# Designing a nanobody against a putative Se/S carrier domain

The target was a putative Se/S carrier protein-like domain-containing protein from Chloroflexota, or possibly one domain of it. Its site was a largely helical, lysine-rich surface, with contributions from loops and a strand.

Target sequence: MAKTFSVLLFHTSSHAIRAEKLLEEKGTACKLIPVPRHLSSDCGVCVRVRRQDRDKAEKLLEGAGVEVVEVHDL

Starting nanobody: QVQLQESGGGLVQAGGSLRLSCAASGSISSDYTLTWYRQAPGKQREWVATMISSGSTYYASSVEGRFTLSRDNAKNTVYLQMNSLKPEDTAVYYCNLYQDGVDYWGQGTQVTVSS

Here is the predicted structure of the unmutated complex.
């Protein structure tokens, strides 16, 4: 079954905030949201992107040196 | 408000080349992002390549080294040069312009790569 969104998890809230800002600046629609209850994370926020942009977001963040800890399709 | 028109799709044999165009009309911001996506029958739409307003480009791993973005600012057009095409590249290719928090989409252009 096709998923609509993906969430990117980070080491800290600062990483998540930086990632959200960077993705917006580079034209990837995203939103900073609370980590979904079924996922375990070191910090309480993550970045949600459309599923079609999962690989784009990872590539953009890698290029900017922002480490993504886990990726989950919702 | 912005309108996008894709063109350049068609039928090509494996190993061949095509150049897609995405022409934008309307009010284009100095701070924009243009992205190509593609969708094959029965599959989810996937990211192909992105150019940001500074000129930096990013590519999905499946197309890196074969596809190249370029632009003509006088024509408000971004090109996707697709070389060494494979049957797996068969899809409808869509351009998307993101500016000022809004996505604009073209209608898509069909690319078919035969063996």
């Amino acid at each position: 079954m096709a998923k609509t969104f993906s969430v990117l998890l980070f080491h800290t809230s600062s990483h998540a905030i930086r990632a959200e800002k960077l993705l917006e600046e580079k034209g990837t629609a995203c939103k900073l949201i609370p980590v979904p209850r079924h996922l375990s994370s070191d910090c309480g926020v993550c970045v949600r992107v459309r599923r079609q942009d999962r690989d784009k977001a990872e590539k953009l963040l890698e290029g900017a040196g922002v480490e993504v800890v886990e990726v989950h399709d919702l | 408000q912005v309108q996008l028109q894709e063109s350049g799709g068609g039928l090509v044999q494996a190993g061949g080349s095509l150049r897609l165009s995405c022409a934008a009309s309307g009010s284009i911001s100095s701070d924009y992002t243009l992205t190509w996506y593609r969708q094959a029958p029965g599959k989810q739409r996937e990211w192909v390549a992105t150019m940001i307003s500074s000129g930096s480009t990013y590519y999905a791993s499946s197309v890196e080294g074969r596809f190249t973005l370029s632009r003509d600012n006088a024509k408000n057009t971004v090109y996707l040069q697709m070389n060494s095409l494979k049957p797996e590249d068969t899809a409808v290719y869509y351009c998307n312009l993101y500016q000022d928090g809004v996505d604009y989409w073209g209608q898509g252009t069909q690319v078919t790569v035969s063996s």

Every structure and binding outcome described here was predicted by computer, and none was measured. Residues are numbered sequentially along each chain, without an antibody numbering scheme.

The starting nanobody leaned heavily on its framework: Tyr37, Gln44, Trp47 and Glu64 all touched the target, alongside CDR residues Thr33, Thr35, Thr50, Tyr58 and Tyr98. A script chose the mutations, and each mutant was built from and compared with the best design so far, the incumbent.

1. S54D underperformed in silico. The nanobody's Ser54, in CDR2, had no lasting contact with the target, yet the aspartate mutant could not be placed reliably. No lost contact at this position explained the result, and the starting design stayed.

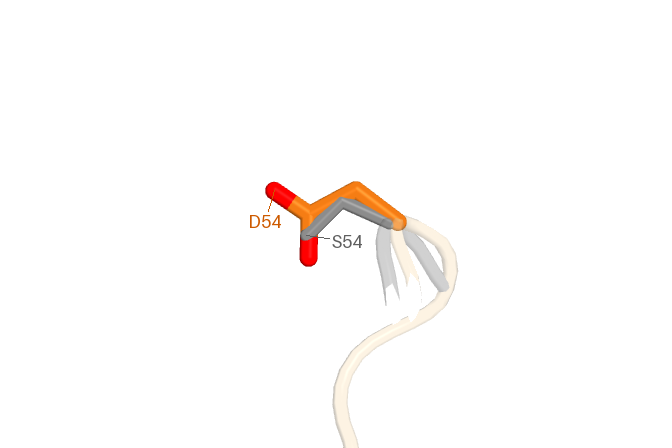
S54D overlaid on the earlier pose, with the old side chain gray and the new one orange; target residues, blue elsewhere, are too distant to appear. Here and below, any dashes link polar atoms that lie close in one sampled model; only those that persist from model to model count as bonds in the text.

2. Y98R was predicted to be damaging and was dropped. In CDR3, Tyr98 had hydrogen-bonded to the target's Glu24 and rested against Gly27. With arginine, no dependable binding mode emerged. A long, positively charged side chain may have been unwelcome on a surface already rich in basic residues.

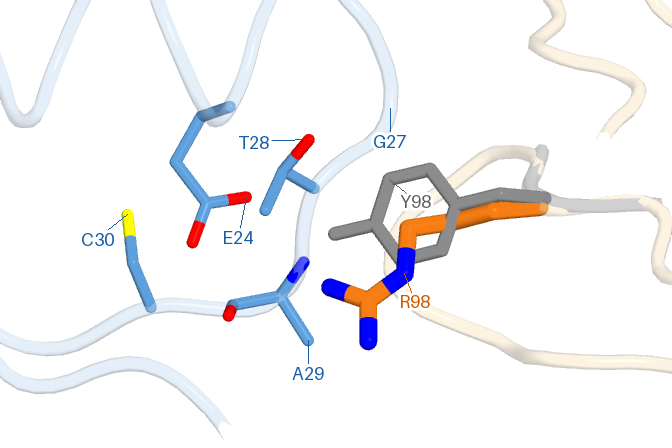
Y98R overlaid on the earlier pose, near target Glu24, Gly27 and Thr28.

3. T33V underperformed the incumbent in silico and was discarded. Thr33, in CDR1, had hydrogen-bonded to the backbone of the target's Lys26 and touched Gly27. Valine has a similar shape but no hydroxyl, and losing that bond may explain why this mutant's placement became uncertain.

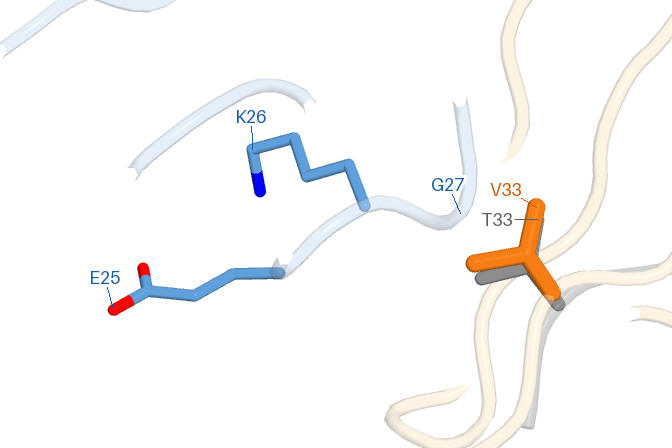
T33V overlaid on the earlier pose, beside target Glu25, Lys26 and Gly27.

4. I52Y was predicted to be advantageous, and the mutant became the incumbent. Ile52 in CDR2 had only grazed the target's Lys26, whereas tyrosine lay against that residue and hydrogen-bonded to its backbone. The longer aromatic side chain, with its polar tip, apparently closed a gap.

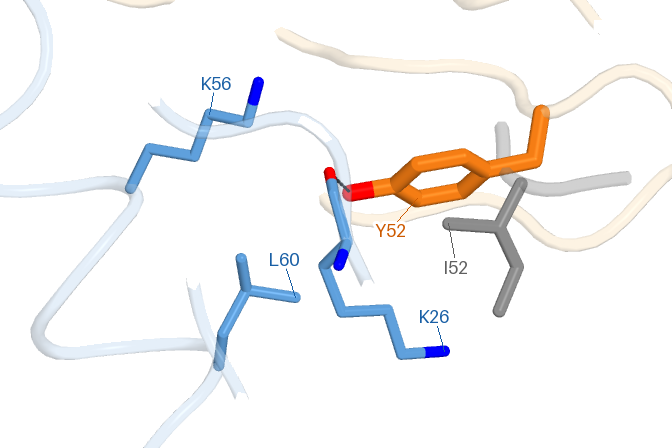
I52Y with target Lys26, Lys56 and Leu60.

5. Y58F was predicted to be tolerated, with no gain, so the incumbent stood. Tyr58 in CDR2 had leaned on the target's Leu60. Phenylalanine kept that contact and added Lys56 and Lys59, while the nanobody's Trp105 met the target's Gln52. The hydroxyl seemed dispensable.

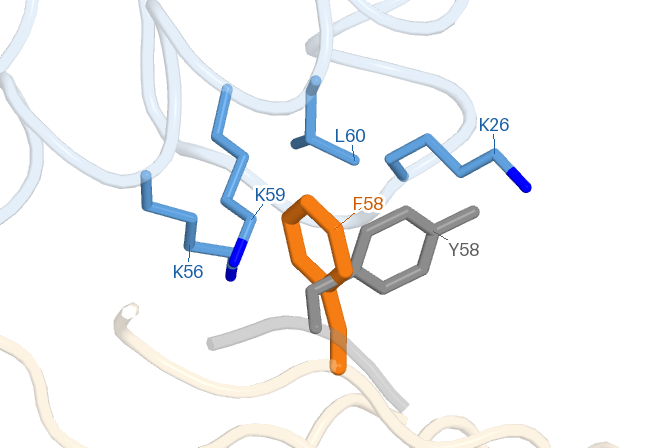
Y58F among target Lys26, Lys56, Lys59 and Leu60.

6. Y52F underperformed badly in silico, and tyrosine was retained. Phenylalanine lacks the hydroxyl with which Tyr52 could bond to the backbone of the target's Lys26, and the mutant found no convincing position. An aromatic ring alone appeared to be insufficient here.

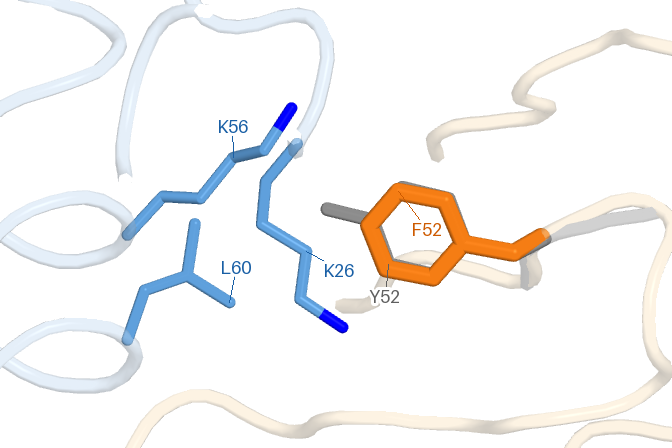
Y52F overlaid on the earlier pose, with target Lys26, Lys56 and Leu60.

7. D103E outperformed the incumbent in silico and was carried forward with I52Y. Both acids at this CDR3 position formed a salt bridge with the target's Arg50, so glutamate's extra methylene may have allowed a more comfortable geometry. Meanwhile, the hydrogen bond to the target's Lys26 backbone passed from the nanobody's Tyr52 to Thr33.

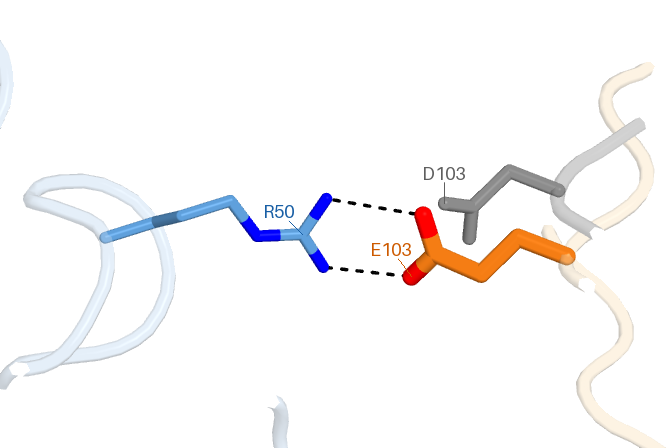
D103E beside target Arg50.

8. S54D, retried on the new incumbent, was predicted to be severely damaging and was dropped. Serine again had no stable target partner, and aspartate again left the complex poorly defined. An effect on the shape of CDR2 was possible, but the contacts offered no explanation.

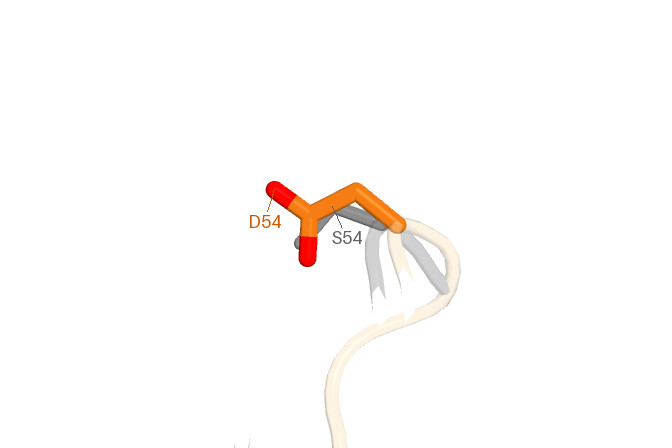
S54D overlaid on the earlier pose, with no target residue near enough to draw.

9. E103Q underperformed by a wide margin in silico, so glutamate stayed. Glutamine is about the same size but neutral, and cannot form the salt bridge to the target's Arg50. The mutant had no reliable orientation, suggesting that the negative charge itself mattered.

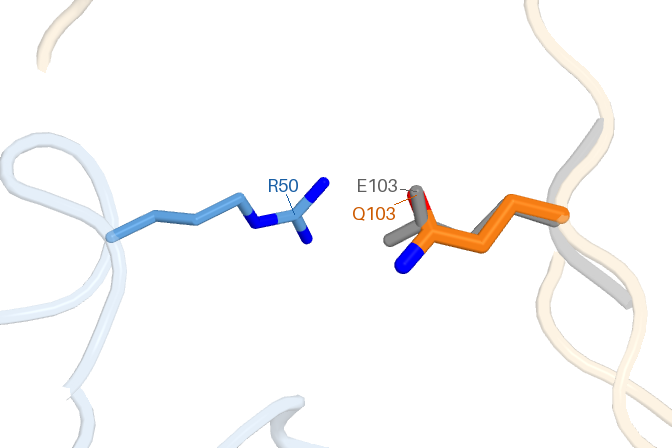
E103Q overlaid on the earlier pose, next to target Arg50.

10. Y58F, on its second outing, was again predicted to be tolerated and was not adopted. Tyrosine had been touching the target's Lys59, while phenylalanine sat against Lys56 and Leu60. The nanobody's Thr33 lost its bond to the target's Lys26 backbone, with no evident net cost.

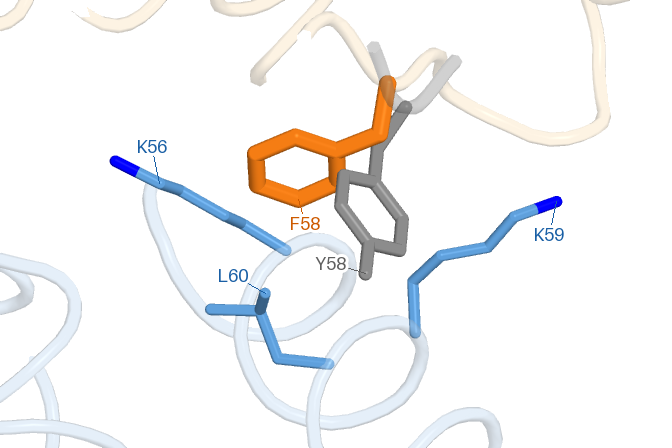
Y58F with target Lys56, Lys59 and Leu60.

11. T33E outperformed in silico and joined the incumbent. Glutamate gave up threonine's bond to the target's Lys26 backbone, but rested on Gly27 and formed a salt bridge with Lys56, a plausible fit for this basic patch. The nanobody's Thr50 also settled against that lysine, and Tyr52 recovered the bond to the target's Lys26 backbone.

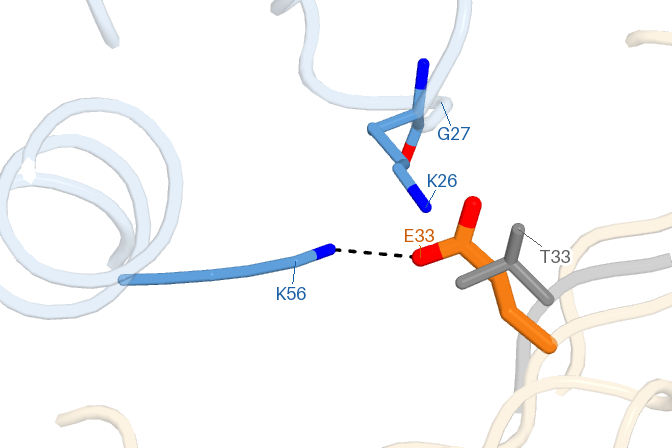
T33E with target Lys26, Gly27 and Lys56.

12. E103D, a reversion, was predicted to be highly damaging and was rejected. Glutamate had paired with the target's Arg50, whereas the shorter acid yielded no trustworthy complex. Aspartate had made that same bridge in earlier designs, so reach may have become more important once the nanobody carried Glu33.

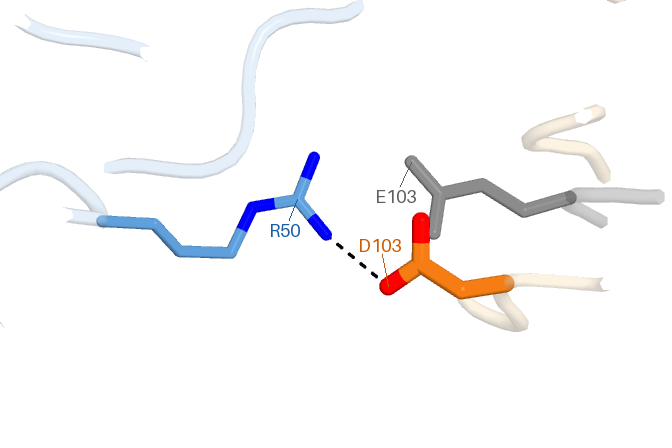
E103D next to target Arg50.

13. Y58M performed on a par with the incumbent in silico, and tyrosine remained. Flexible, hydrophobic methionine preserved the contact with the target's Leu60 and added Lys59. New hydrogen bonds linked the nanobody's Glu33 to the target's Gly27 backbone and the nanobody's Tyr59 backbone to the target's Lys59, while Tyr52 lost its bond to Lys26. These shifts may have cancelled out.

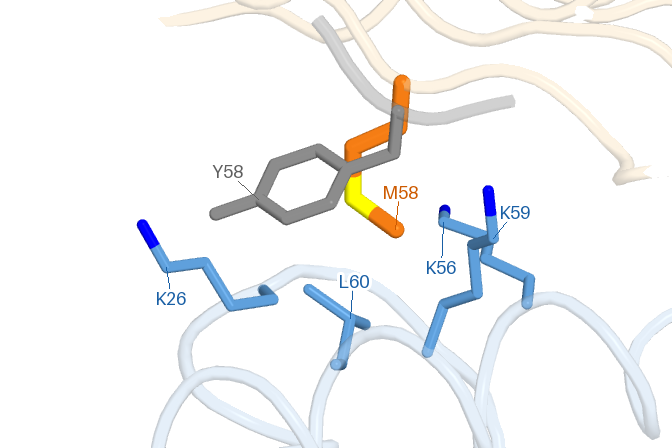
Y58M among target Lys26, Lys56, Lys59 and Leu60.

14. E33P was predicted to be tolerated, though it did not displace the incumbent. Proline surrendered glutamate's contacts with the target's Gly27 and Lys56 and merely brushed Lys26, while the nanobody's Tyr58 picked up the target's Lys59. The salt bridge therefore seemed optional, perhaps because proline's rigidity compensated by steadying CDR1.

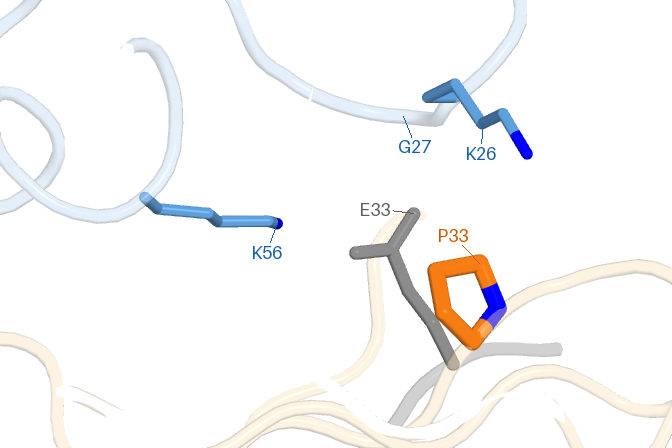
E33P with target Lys26, Gly27 and Lys56.

15. T50Q underperformed sharply in silico and was set aside. The compact Thr50 of CDR2 had nestled against the target's Lys56, and with glutamine the nanobody could not be positioned with confidence. There may have been too little room for a longer polar side chain.

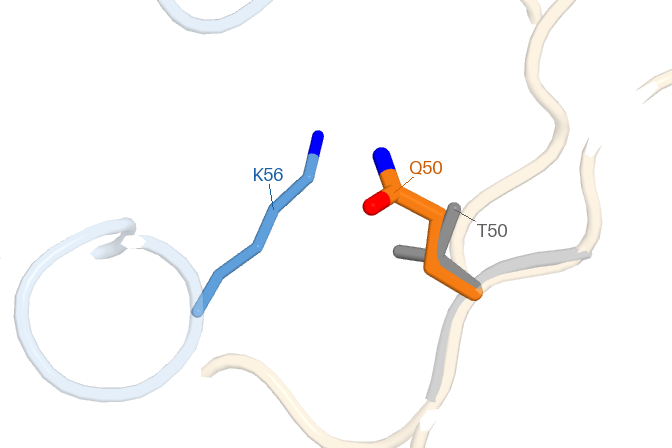
T50Q overlaid on the earlier pose, beside target Lys56.

16. Y98R, repeated in this background, was predicted to be strongly damaging and was not kept. Tyr98 had been resting on the target's Gly27, and arginine once more left the binding mode unresolved. Repulsion from the target's nearby Arg50 and Lys56 was a plausible cause.

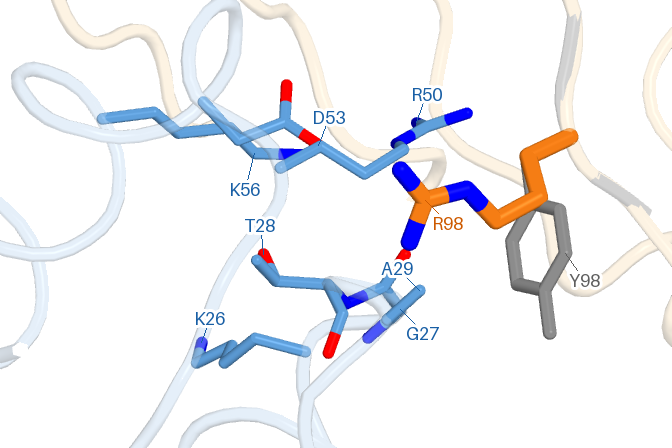
Y98R overlaid on the earlier pose, with target residues including Gly27, Arg50, Asp53 and Lys56.

17. Y98G was predicted to be advantageous and was carried forward. Tyrosine's contact with the target's Gly27 disappeared, and glycine made no lasting contact in its place, so the contacts did not explain the gain. Removing the ring may have eased crowding or let CDR3 take a more suitable shape.

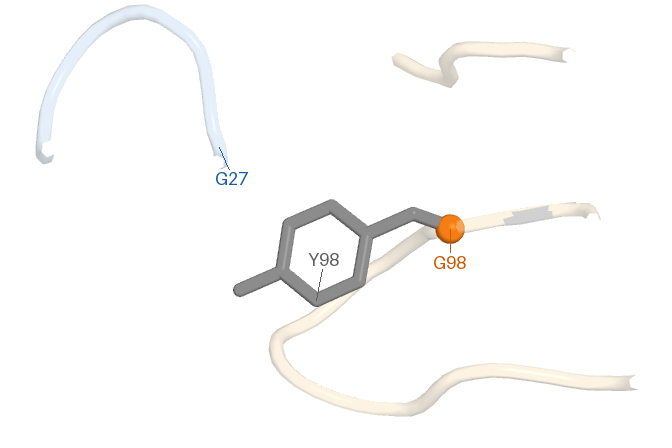
Y98G near target Gly27.

18. Y58N underperformed heavily in silico, leaving the incumbent in place. Tyrosine had pressed against the target's Leu60, but small, polar asparagine only skimmed Lys59 and Leu60. The nanobody's Gln44 and Tyr59 gained contacts with the target's Arg51 and Lys59, respectively, while Tyr52 lost its bond to Lys26. Since phenylalanine and methionine had been tolerated, hydrophobic bulk was probably the missing ingredient.

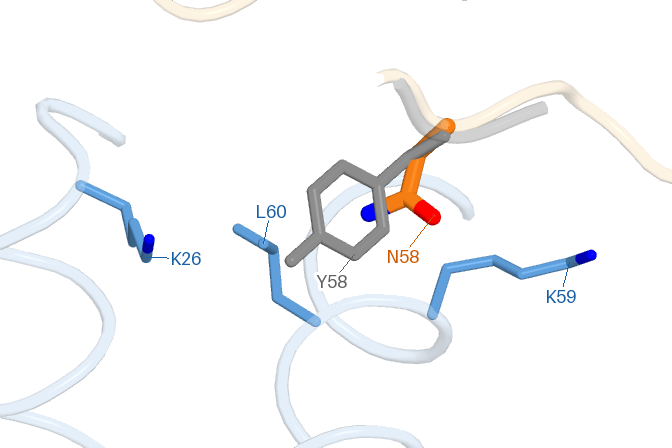
Y58N with target Lys26, Lys59 and Leu60.

19. Y52L was predicted to be very damaging and was discarded. Leucine still touched the target's Lys26 but lacked tyrosine's backbone hydrogen bond and its contact with Leu60. The disturbance appeared to spread: the nanobody's Arg45 and Thr50 let go of the target's Gln52 and Lys56. Although Tyr58 gained the target's Lys59, the nanobody's Glu103 ended up near another negative charge, the target's Asp53.

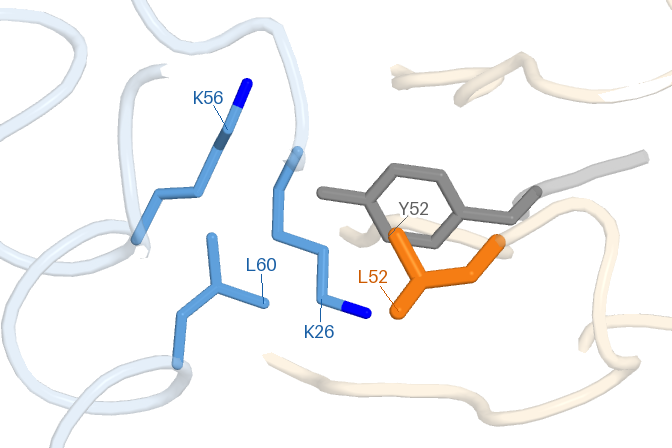
Y52L with target Lys26, Lys56 and Leu60.

The best design overall was I52Y/D103E/T33E/Y98G. It far outperformed the starting nanobody in silico, and its interface was predicted with confidence.

Final nanobody: QVQLQESGGGLVQAGGSLRLSCAASGSISSDYELTWYRQAPGKQREWVATMYSSGSTYYASSVEGRFTLSRDNAKNTVYLQMNSLKPEDTAVYYCNLGQDGVEYWGQGTQVTVSS

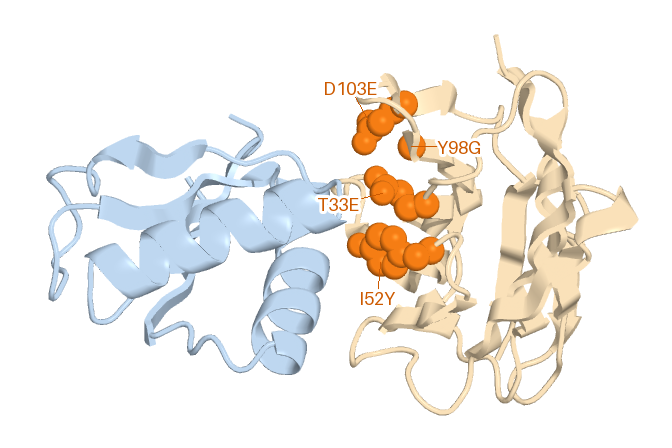
The whole final complex, with the target pale blue, the nanobody pale orange and side chains that differ from the start as orange spheres.

The predictions favored a binder that combined framework and CDR contacts. In the final model, the nanobody's Tyr37 hydrogen-bonded to the target's Asp53, Gln44 to the Lys3 backbone, and Arg45 to Gln52. Its Trp47 lay across the target's Asp55, Lys56 and Lys59, and its Glu64 paired with Lys59. These framework positions were never mutated, so their preferences remained untested.

In the nanobody's CDRs, the models preferred tyrosine at 52 to reach the target's Lys26, glutamate at 103 to pair with Arg50, compact threonine at 50 against Lys56, and a sizeable side chain with hydrophobic surface at 58 near Leu60. Glutamate and proline served about equally at 33, and Glu33's salt bridge was absent from the final model. Position 98 did best as glycine. The predictions argued against aspartate at 54, arginine at 98, valine at 33, glutamine at 50, asparagine at 58, a purely hydrophobic residue at 52, and shortening or neutralizing the acid at 103.